# Shaping a nanobody against an MmcQ/YjbR family protein

The target was an MmcQ/YjbR family DNA-binding protein from Actinomyces bowdenii, possibly just one domain of it. Every structure and binding effect described here was computed, not measured.

Target sequence: MAIAAGISFLFYSTVIYDSRETISQDLFLHERYLFHNPRDVTLRTCNIDLPCVWASASDESTVMKFESKEDARLAANSLPNSRQSNWLVIRFHPNKLTDAEKVEFMKVVDGIYHSEDAWFD

Starting nanobody, numbered sequentially rather than by an antibody scheme: QVQLQESGGGLVQAGGSLRLSCAASGSISSDYAMGWYRQAPGKQRELVAVISSVSIYYADSVKGRFTISRDNAKNTVYLQMDSLRPEDTAVYYCNALDLRRAFRQYWGQGTQVTVSS

Predicted complex (target, then binder):
């Protein structure tokens, strides 16, 4: 009883923290602040040279999800006008957002992975 | 802990004007993006306008006709709607987005706007 509950807690904690790696594309298929007219662009964006799991584009930016933070980092370093947030890379489209607006959008994206207690709110 | 109360909806003839208000209670600061969405029956909710400390956005369908503004002293956001058209008919929802914790959103109850031909 107690041992099984303890094992379940460790599995839950490990899986739940890792489940942030599986962020759903659905979050970026709806109208959002600074993310207008969203659409699924996975098939035309993700390929062997840019190995995202999924990608969603808006008028303002394209959000790409990678399997690992390392893949996201490599992609962000190779793409112009882009920012990384954990497993996500945001490529900002030219002349759509100001620098201040890009910062605000990154706050929204970073909040998906906020650094503490997402599960306690 | 943020509660939003909309007011100012109603029936108006085409070409008329309405001013929607959204009073916020609780701790609201410049770190919130405040805005308006609308939803007509059987349609998806759509973004109408949003105001933050760094940006003001309008949907293309309302640019030049609608104006969003914010009174920080009253903790209130406004949507001035001019040159109203029948296609503006919808329930209008106030929204507050906490920019420190993304996807933490607060919604009002909605206020009906009906524009007659």
């Amino acid at each position: 009883m107690a041992i099984a509950a303890g094992i379940s807690f460790l599995f839950y904690s490990t899986v739940i923290y890792d489940s942030r790696e599986t962020i759903s594309q659905d979050l970026f298929l709806h109208e959002r602040y600074l993310f207008h007219n969203p659409r699924d662009v996975t098939l035309r964006t993700c390929n062997i040279d840019l190995p995202c799991v999924w990608a969603s584009a808006s008028d303002e930016s394209t959000v790409m999800k990678f399997e690992s933070k390392e893949d996201a980092r490599l992609a962000a370093n190779s793409l112009p006008n882009s920012r990384q947030s954990n497993w996500l890379v945001i490529r900002f489209h030219p002349n759509k957002l100001t620098d201040a607006e890009k910062v605000e959008f990154m706050k929204v994206v970073d909040g998906i992975y906020h650094s503490e207690d997402a599960w306690f709110d | 802990q943020v509660q939003l109360q909309e007011s100012g909806g109603g029936l108006v003839q085409a070409g008329g004007s309405l001013r929607l208000s959204c009073a916020a209670s609780g701790s609201i600061s410049s770190d919130y993006a405040m805005g308006w969405y609308r939803q007509a029956p059987g349609k998806q909710r759509e973004l109408v306008a949003v105001i933050s400390s760094v940006s003001i956005y309008y949907a293309d369908s309302v640019k030049g006709r609608f104006t969003i503004s914010r009174d920080n002293a009253k903790n209130t956001v406004y949507l001035q709607m001019d040159s109203l058209r029948p296609e503006d008919t919808a329930v209008y929802y106030c929204n507050a987005l906490d920019l420190r914790r993304a996807f933490r959103q607060y919604w009002g109850q909605g206020t009906q706007v009906t524009v007659s031909s």

The starting nanobody surrounded the target's Tyr33 with Ala33, Val50, Ser52, Leu97 and Leu99. In CDR2, Val54 and Ser55 met a target helix at Ala100, Glu101 and Glu104. In CDR3, Ala102 and Phe103 lay against the target's Val108, Gly111 and Ile112, while Arg104 formed a salt bridge with its Asp121.

## Round 1: position 57

The first mutation put tryptophan in place of Tyr57, a CDR2 residue with no consistent target contact. The calculation favored it, and it became the running best. Trp57 rested against the target's His36, suggesting that the larger ring spanned a gap tyrosine could not.

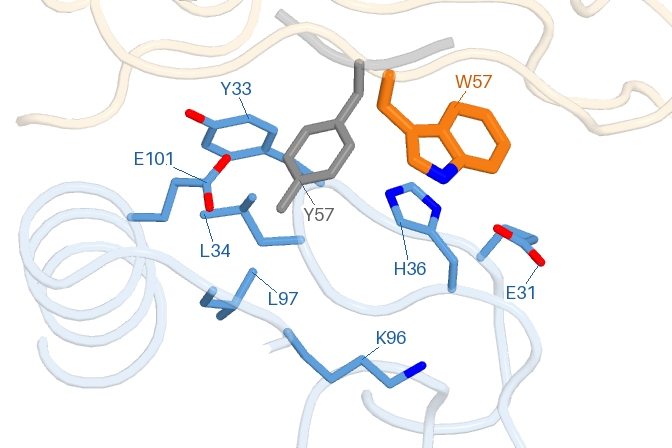
Tryptophan (orange) in place of Tyr57 (gray), with target residues including Tyr33, Leu34 and His36 in blue. Here and below, any dashes link polar atoms that lie close in one sampled model; the discussion ignores those that don't recur across predictions.

## Round 2: position 54

Asparagine went in place of Val54, which touched the target's Ala100, Glu101 and Glu104. This ranked far lower than the running best, and no reliable pose emerged. A polar amide may be a poor substitute for valine's compact, nonpolar fit against the helix.

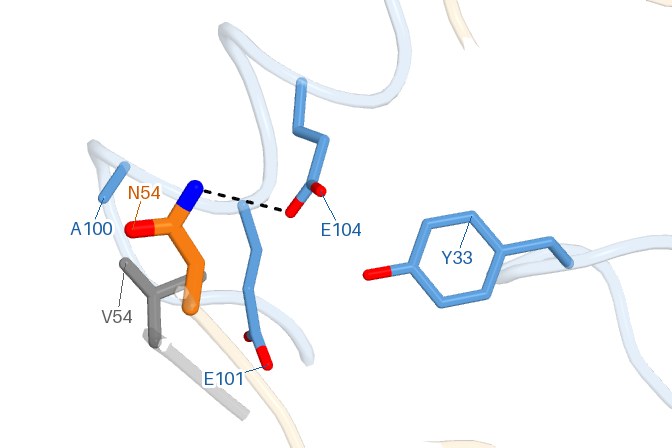
Asparagine in place of Val54, with the target's Ala100, Glu101 and Glu104.

## Round 3: position 55

Proline was tried in place of Ser55, which touched and hydrogen-bonded to the target's Glu101. The calculation strongly disfavored it. The binder's placement became uncertain, perhaps because proline has neither a hydroxyl nor a backbone NH to offer a carboxylate.

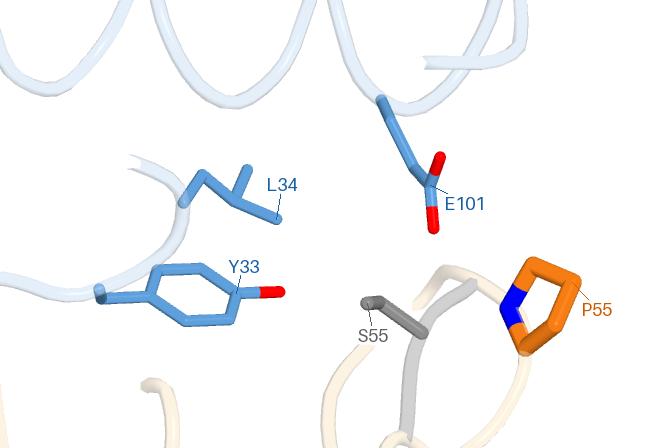
Proline in place of Ser55, with the target's Tyr33, Leu34 and Glu101.

## Round 4: position 55

Next came isoleucine in place of Ser55, the hydrogen-bond partner of the target's Glu101. By the model, this variant was much less likely to bind. It found no convincing pose, plausibly because a bulky hydrocarbon suits a charged neighbor poorly.

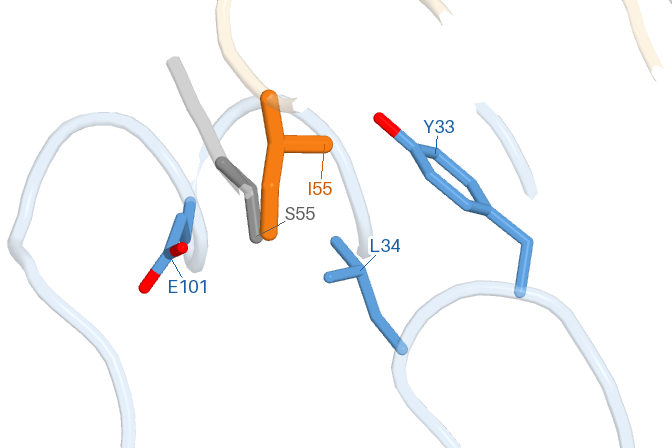
Isoleucine in place of Ser55, with the target's Tyr33, Leu34 and Glu101.

## Round 5: position 102

Serine went in place of Ala102, which sat against the target's Gly111. The ranking was essentially unchanged, and the running best stayed. Ser102 only grazed the target's Ser115 and Ala118, while Phe103 picked up the target's Lys107 and Gly111, and Arg104 its Asp117. CDR3 apparently traded contacts without net gain.

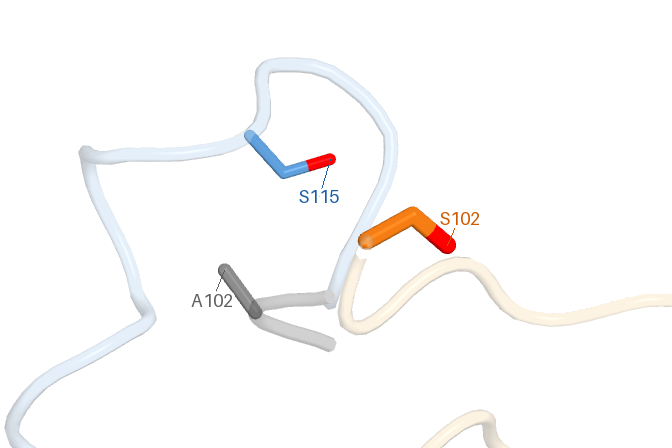
Serine in place of Ala102, with the target's Ser115 and the old binder laid onto the new pose.

## Round 6: position 97

Isoleucine was tested in place of the binder's Leu97, which leaned on the target's Tyr33. It ranked worse and gave no dependable pose. The two side chains are isomers, so branching nearer the backbone may have spoiled the fit.

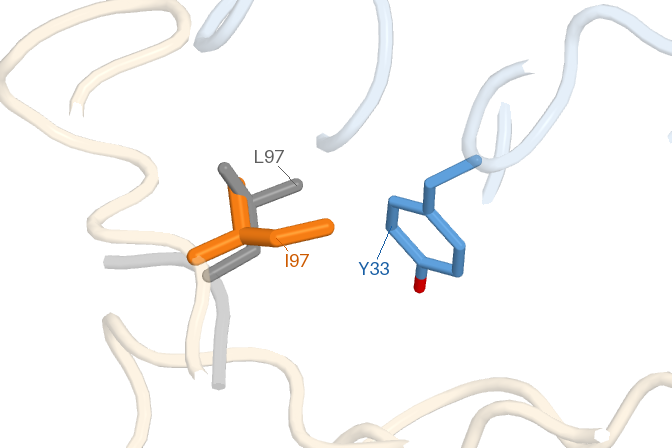
Isoleucine in place of Leu97, with the target's Tyr33.

## Round 7: positions 52 and 53

This round paired proline in place of Ser52 with glycine in place of Ser53. Ser52 touched the target's Tyr33 and hydrogen-bonded to both it and Glu104, which Ser53 merely brushed. The pair was expected to reduce affinity sharply. No clear pose remained; lost hydrogen bonds or a reshaped loop could be responsible.

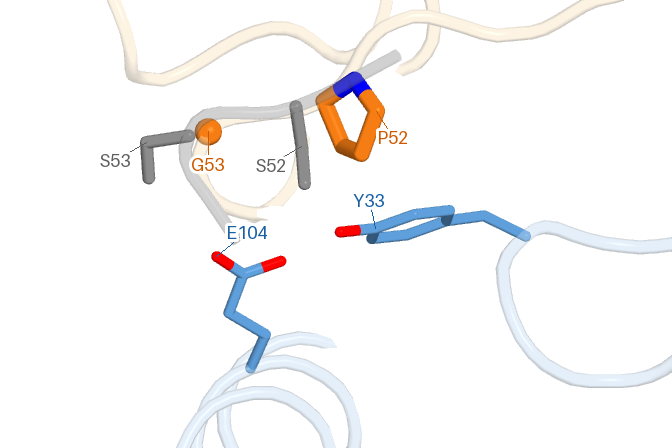
Proline and glycine in place of Ser52 and Ser53, with the target's Tyr33 and Glu104.

## Round 8: positions 57 and 103

Leucine went in place of Trp57, and glutamate in place of Phe103. The old rings met the target's His36 and its Ile112 and Trp119, respectively. The variant ranked far worse and could not be placed reliably. Losing either ring, or bringing charge to a nonpolar patch, might explain this.

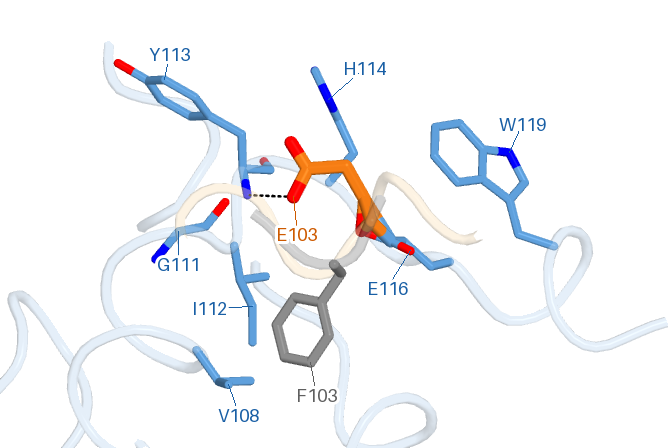
Glutamate in place of Phe103, with target residues including Val108, Ile112 and Trp119.

## Round 9: position 55

Asparagine was tried in place of Ser55, beside its hydrogen-bond partner, the target's Glu101. This was heavily disfavored by the calculation, leaving the pose unresolved. Asparagine can donate hydrogen bonds, so alongside proline and isoleucine it suggested that serine's small size and geometry mattered too.

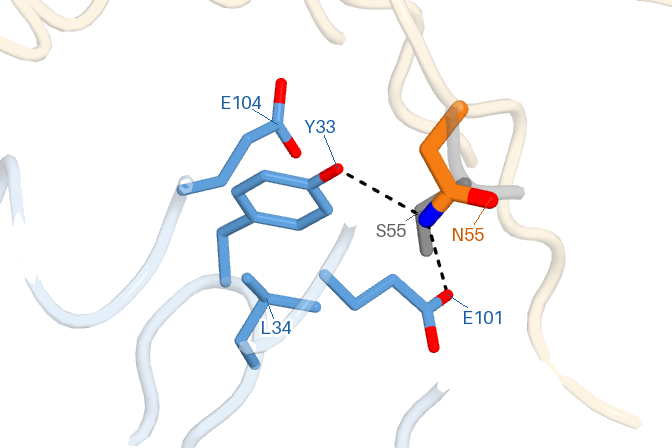
Asparagine in place of Ser55, with the target's Tyr33, Glu101 and Glu104.

## Round 10: position 50

Leucine went in place of Val50, another neighbor of the target's Tyr33. The model judged it less likely to bind and settled on no firm pose. The extra carbon may have crowded the tyrosine.

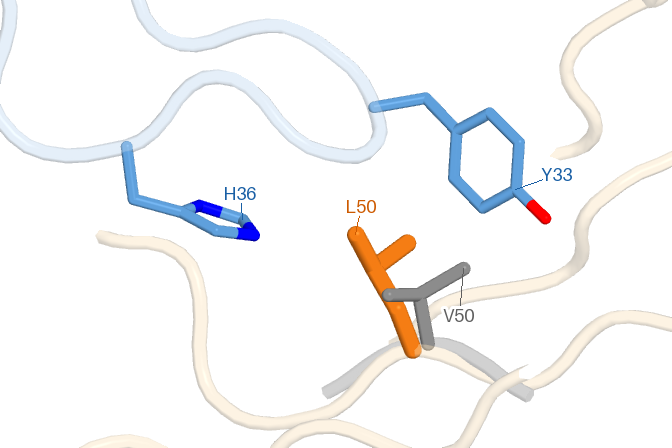
Leucine in place of Val50, with the target's Tyr33 and His36.

## Round 11: positions 52 and 99

Leucine in place of Ser52 came with phenylalanine in place of Leu99. Both old residues touched the target's Tyr33, and Ser52 hydrogen-bonded to it and Glu104. Together they ranked much lower, without a trustworthy pose. Added bulk and the missing hydroxyl were both plausible causes.

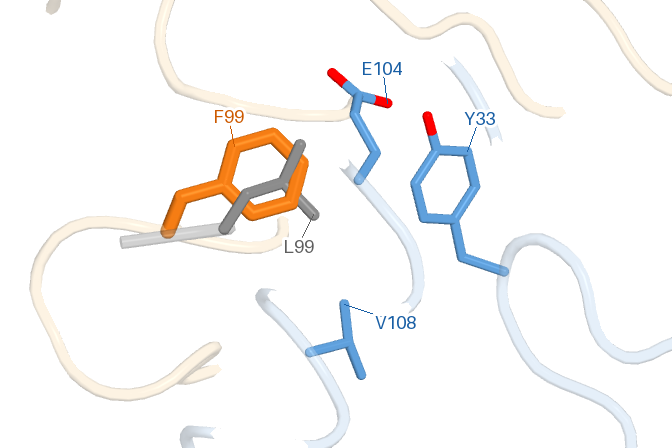
Phenylalanine in place of Leu99, laid onto the earlier pose, with the target's Tyr33, Glu104 and Val108.

## Round 12: positions 33 and 99

Asparagine went in place of the binder's Ala33, in CDR1, and lysine in place of Leu99. Both originals contacted the target's Tyr33. A large drop in affinity was predicted, and no pose stood out. The tyrosine's surroundings may have become too polar, though neither mutation was tested alone.

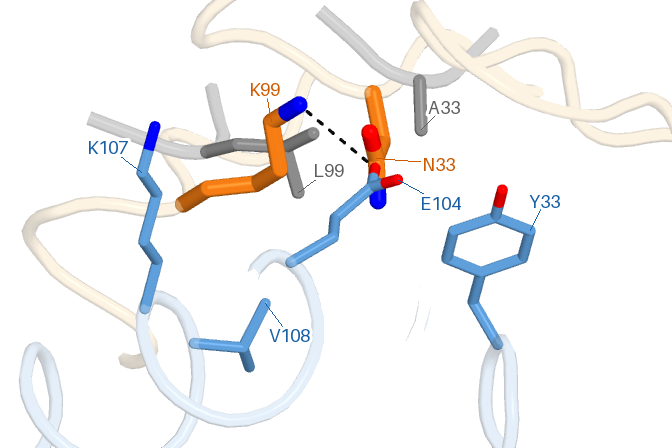
Asparagine and lysine in place of Ala33 and Leu99, with the target's Tyr33, Glu104 and Lys107.

## Round 13: positions 102 and 103

Proline went in place of Ala102, and tyrosine in place of Phe103. The alanine touched the target's Gly111, and the phenylalanine its Ile112 and Trp119. The pair was expected to enhance affinity greatly and became the running best, joining Trp57.

The pose shifted. Pro102 lay against the target's Lys107 and Gly111, and Tyr103 against Gly111 and His114. Framework Leu47 reached the target's Arg32 and Tyr33, and Trp57 its Glu31, while Ala33, Ser52 and Leu97 stopped packing against Tyr33. Proline may have stiffened CDR3, and glycine leaves room for rings to approach a helix, but the credit belonged to the pair.

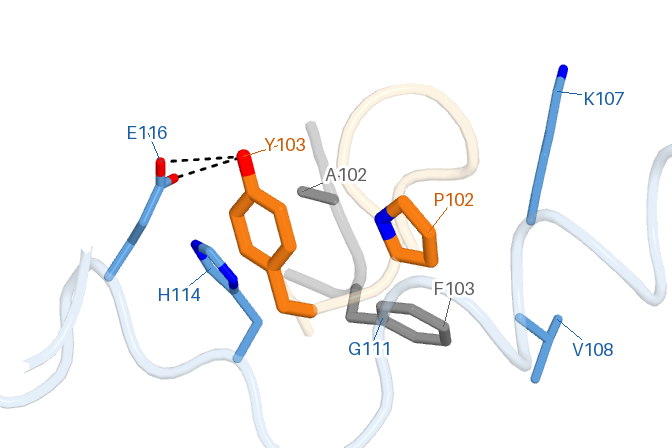
Proline and tyrosine in place of Ala102 and Phe103, with the target's Lys107, Gly111 and His114 and the old binder laid onto the new pose.

## Round 14: positions 54 and 59

Alanine in place of Val54 was combined with threonine in place of Ala59. Val54 rested on the target's Ala100 and Glu104, while Ala59 skimmed its Glu31. This ranked far below the running best and lacked a credible pose. Shrinking valine may have weakened the helix contact, although threonine could also have contributed.

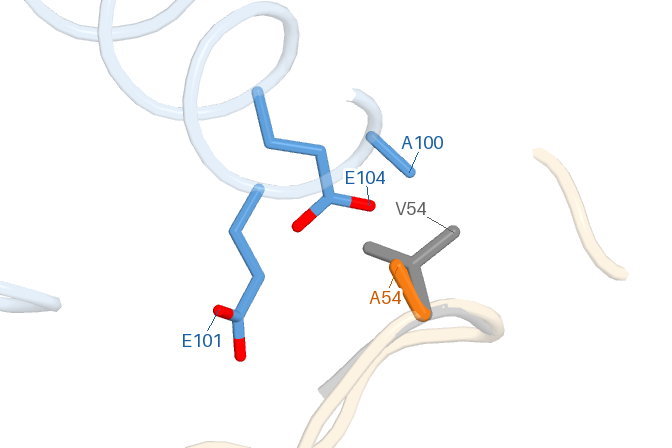
Alanine in place of Val54, laid onto the earlier pose, with the target's Ala100, Glu101 and Glu104.

## Round 15: position 105

Glutamate went in place of Gln105, a CDR3 residue with no lasting target contact. The calculation disfavored it by a wide margin. The glutamate made no lasting contact either, yet the pose moved. Ala33 and Leu97 regained the target's Tyr33, while Leu47 lost Arg32 and Tyr33, and Trp57 lost Glu31. Direct contacts did not explain the shift; the added charge may have acted indirectly.

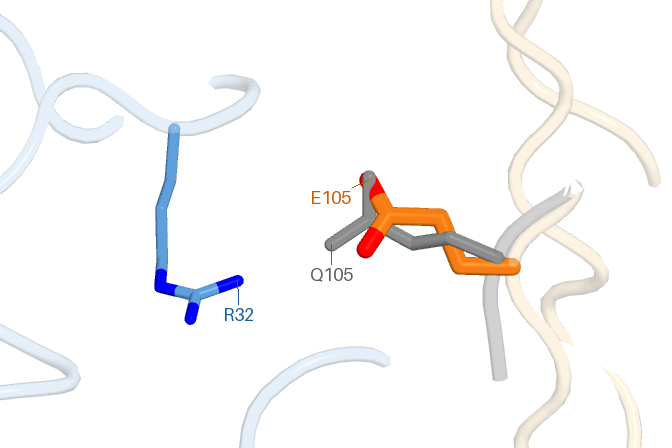
Glutamate in place of Gln105, with the target's Arg32 and the old binder laid onto the new pose.

## Round 16: position 52

Alanine was tried in place of Ser52, which hydrogen-bonded to the target's Tyr33 and Glu104. The variant was far less likely to bind, by the model, and had no well-defined pose. Since alanine only removes the hydroxyl, those hydrogen bonds were probably important, consistent with the paired proline and leucine variants.

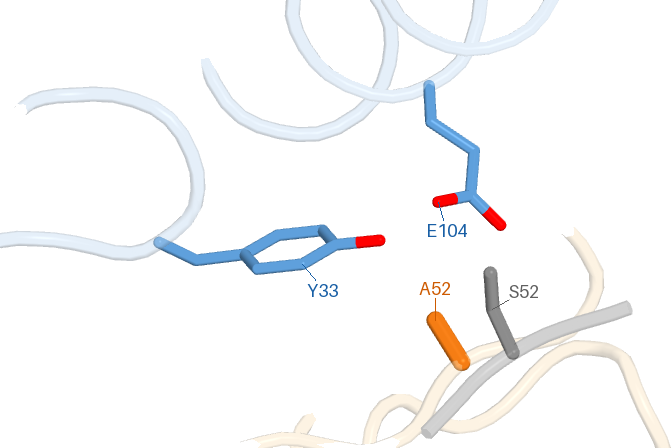
Alanine in place of Ser52, with the target's Tyr33 and Glu104.

## What this target wants

The overall best came from round 13, carrying Trp57, Pro102 and Tyr103. It ranked far higher than the start, with a moderately confident predicted interface.

Final sequence: QVQLQESGGGLVQAGGSLRLSCAASGSISSDYAMGWYRQAPGKQRELVAVISSVSIWYADSVKGRFTISRDNAKNTVYLQMDSLRPEDTAVYYCNALDLRRPYRQYWGQGTQVTVSS

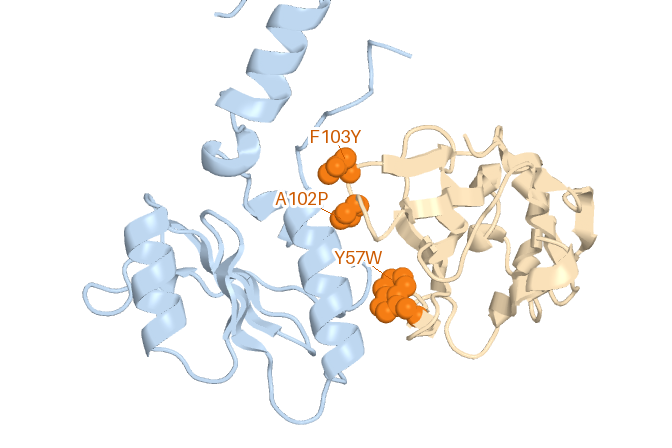
The final complex, with the target pale blue, the binder pale orange and side chains that differ from the start as orange spheres.

The predictions favor a closely fitted CDR2: small hydroxyls at binder position 52, bridging the target's Tyr33 and Glu104, and at 55, meeting its Glu101. They favor compact valines at 50, against Tyr33, and 54, against Ala100 and Glu104. A large aromatic suits 57, where tryptophan ended up spanning the target's Glu31 through Leu34 and hydrogen-bonding to His36.

In CDR3, they favor Pro102 and Tyr103 together over the target's Lys107, Gly111 and His114. The binder's Leu47 and Leu99 supplied further packing, while Tyr58 and Asp60 made backbone hydrogen bonds to the target's His36 and Glu31. Asp60 also left two negative charges close together, a possible weakness that went untested.

The predictions argue against replacing either serine, enlarging Val50, making position 54 polar, rebranching Leu97, or adding negative charge at 105, even though that position had no steady hold on the target.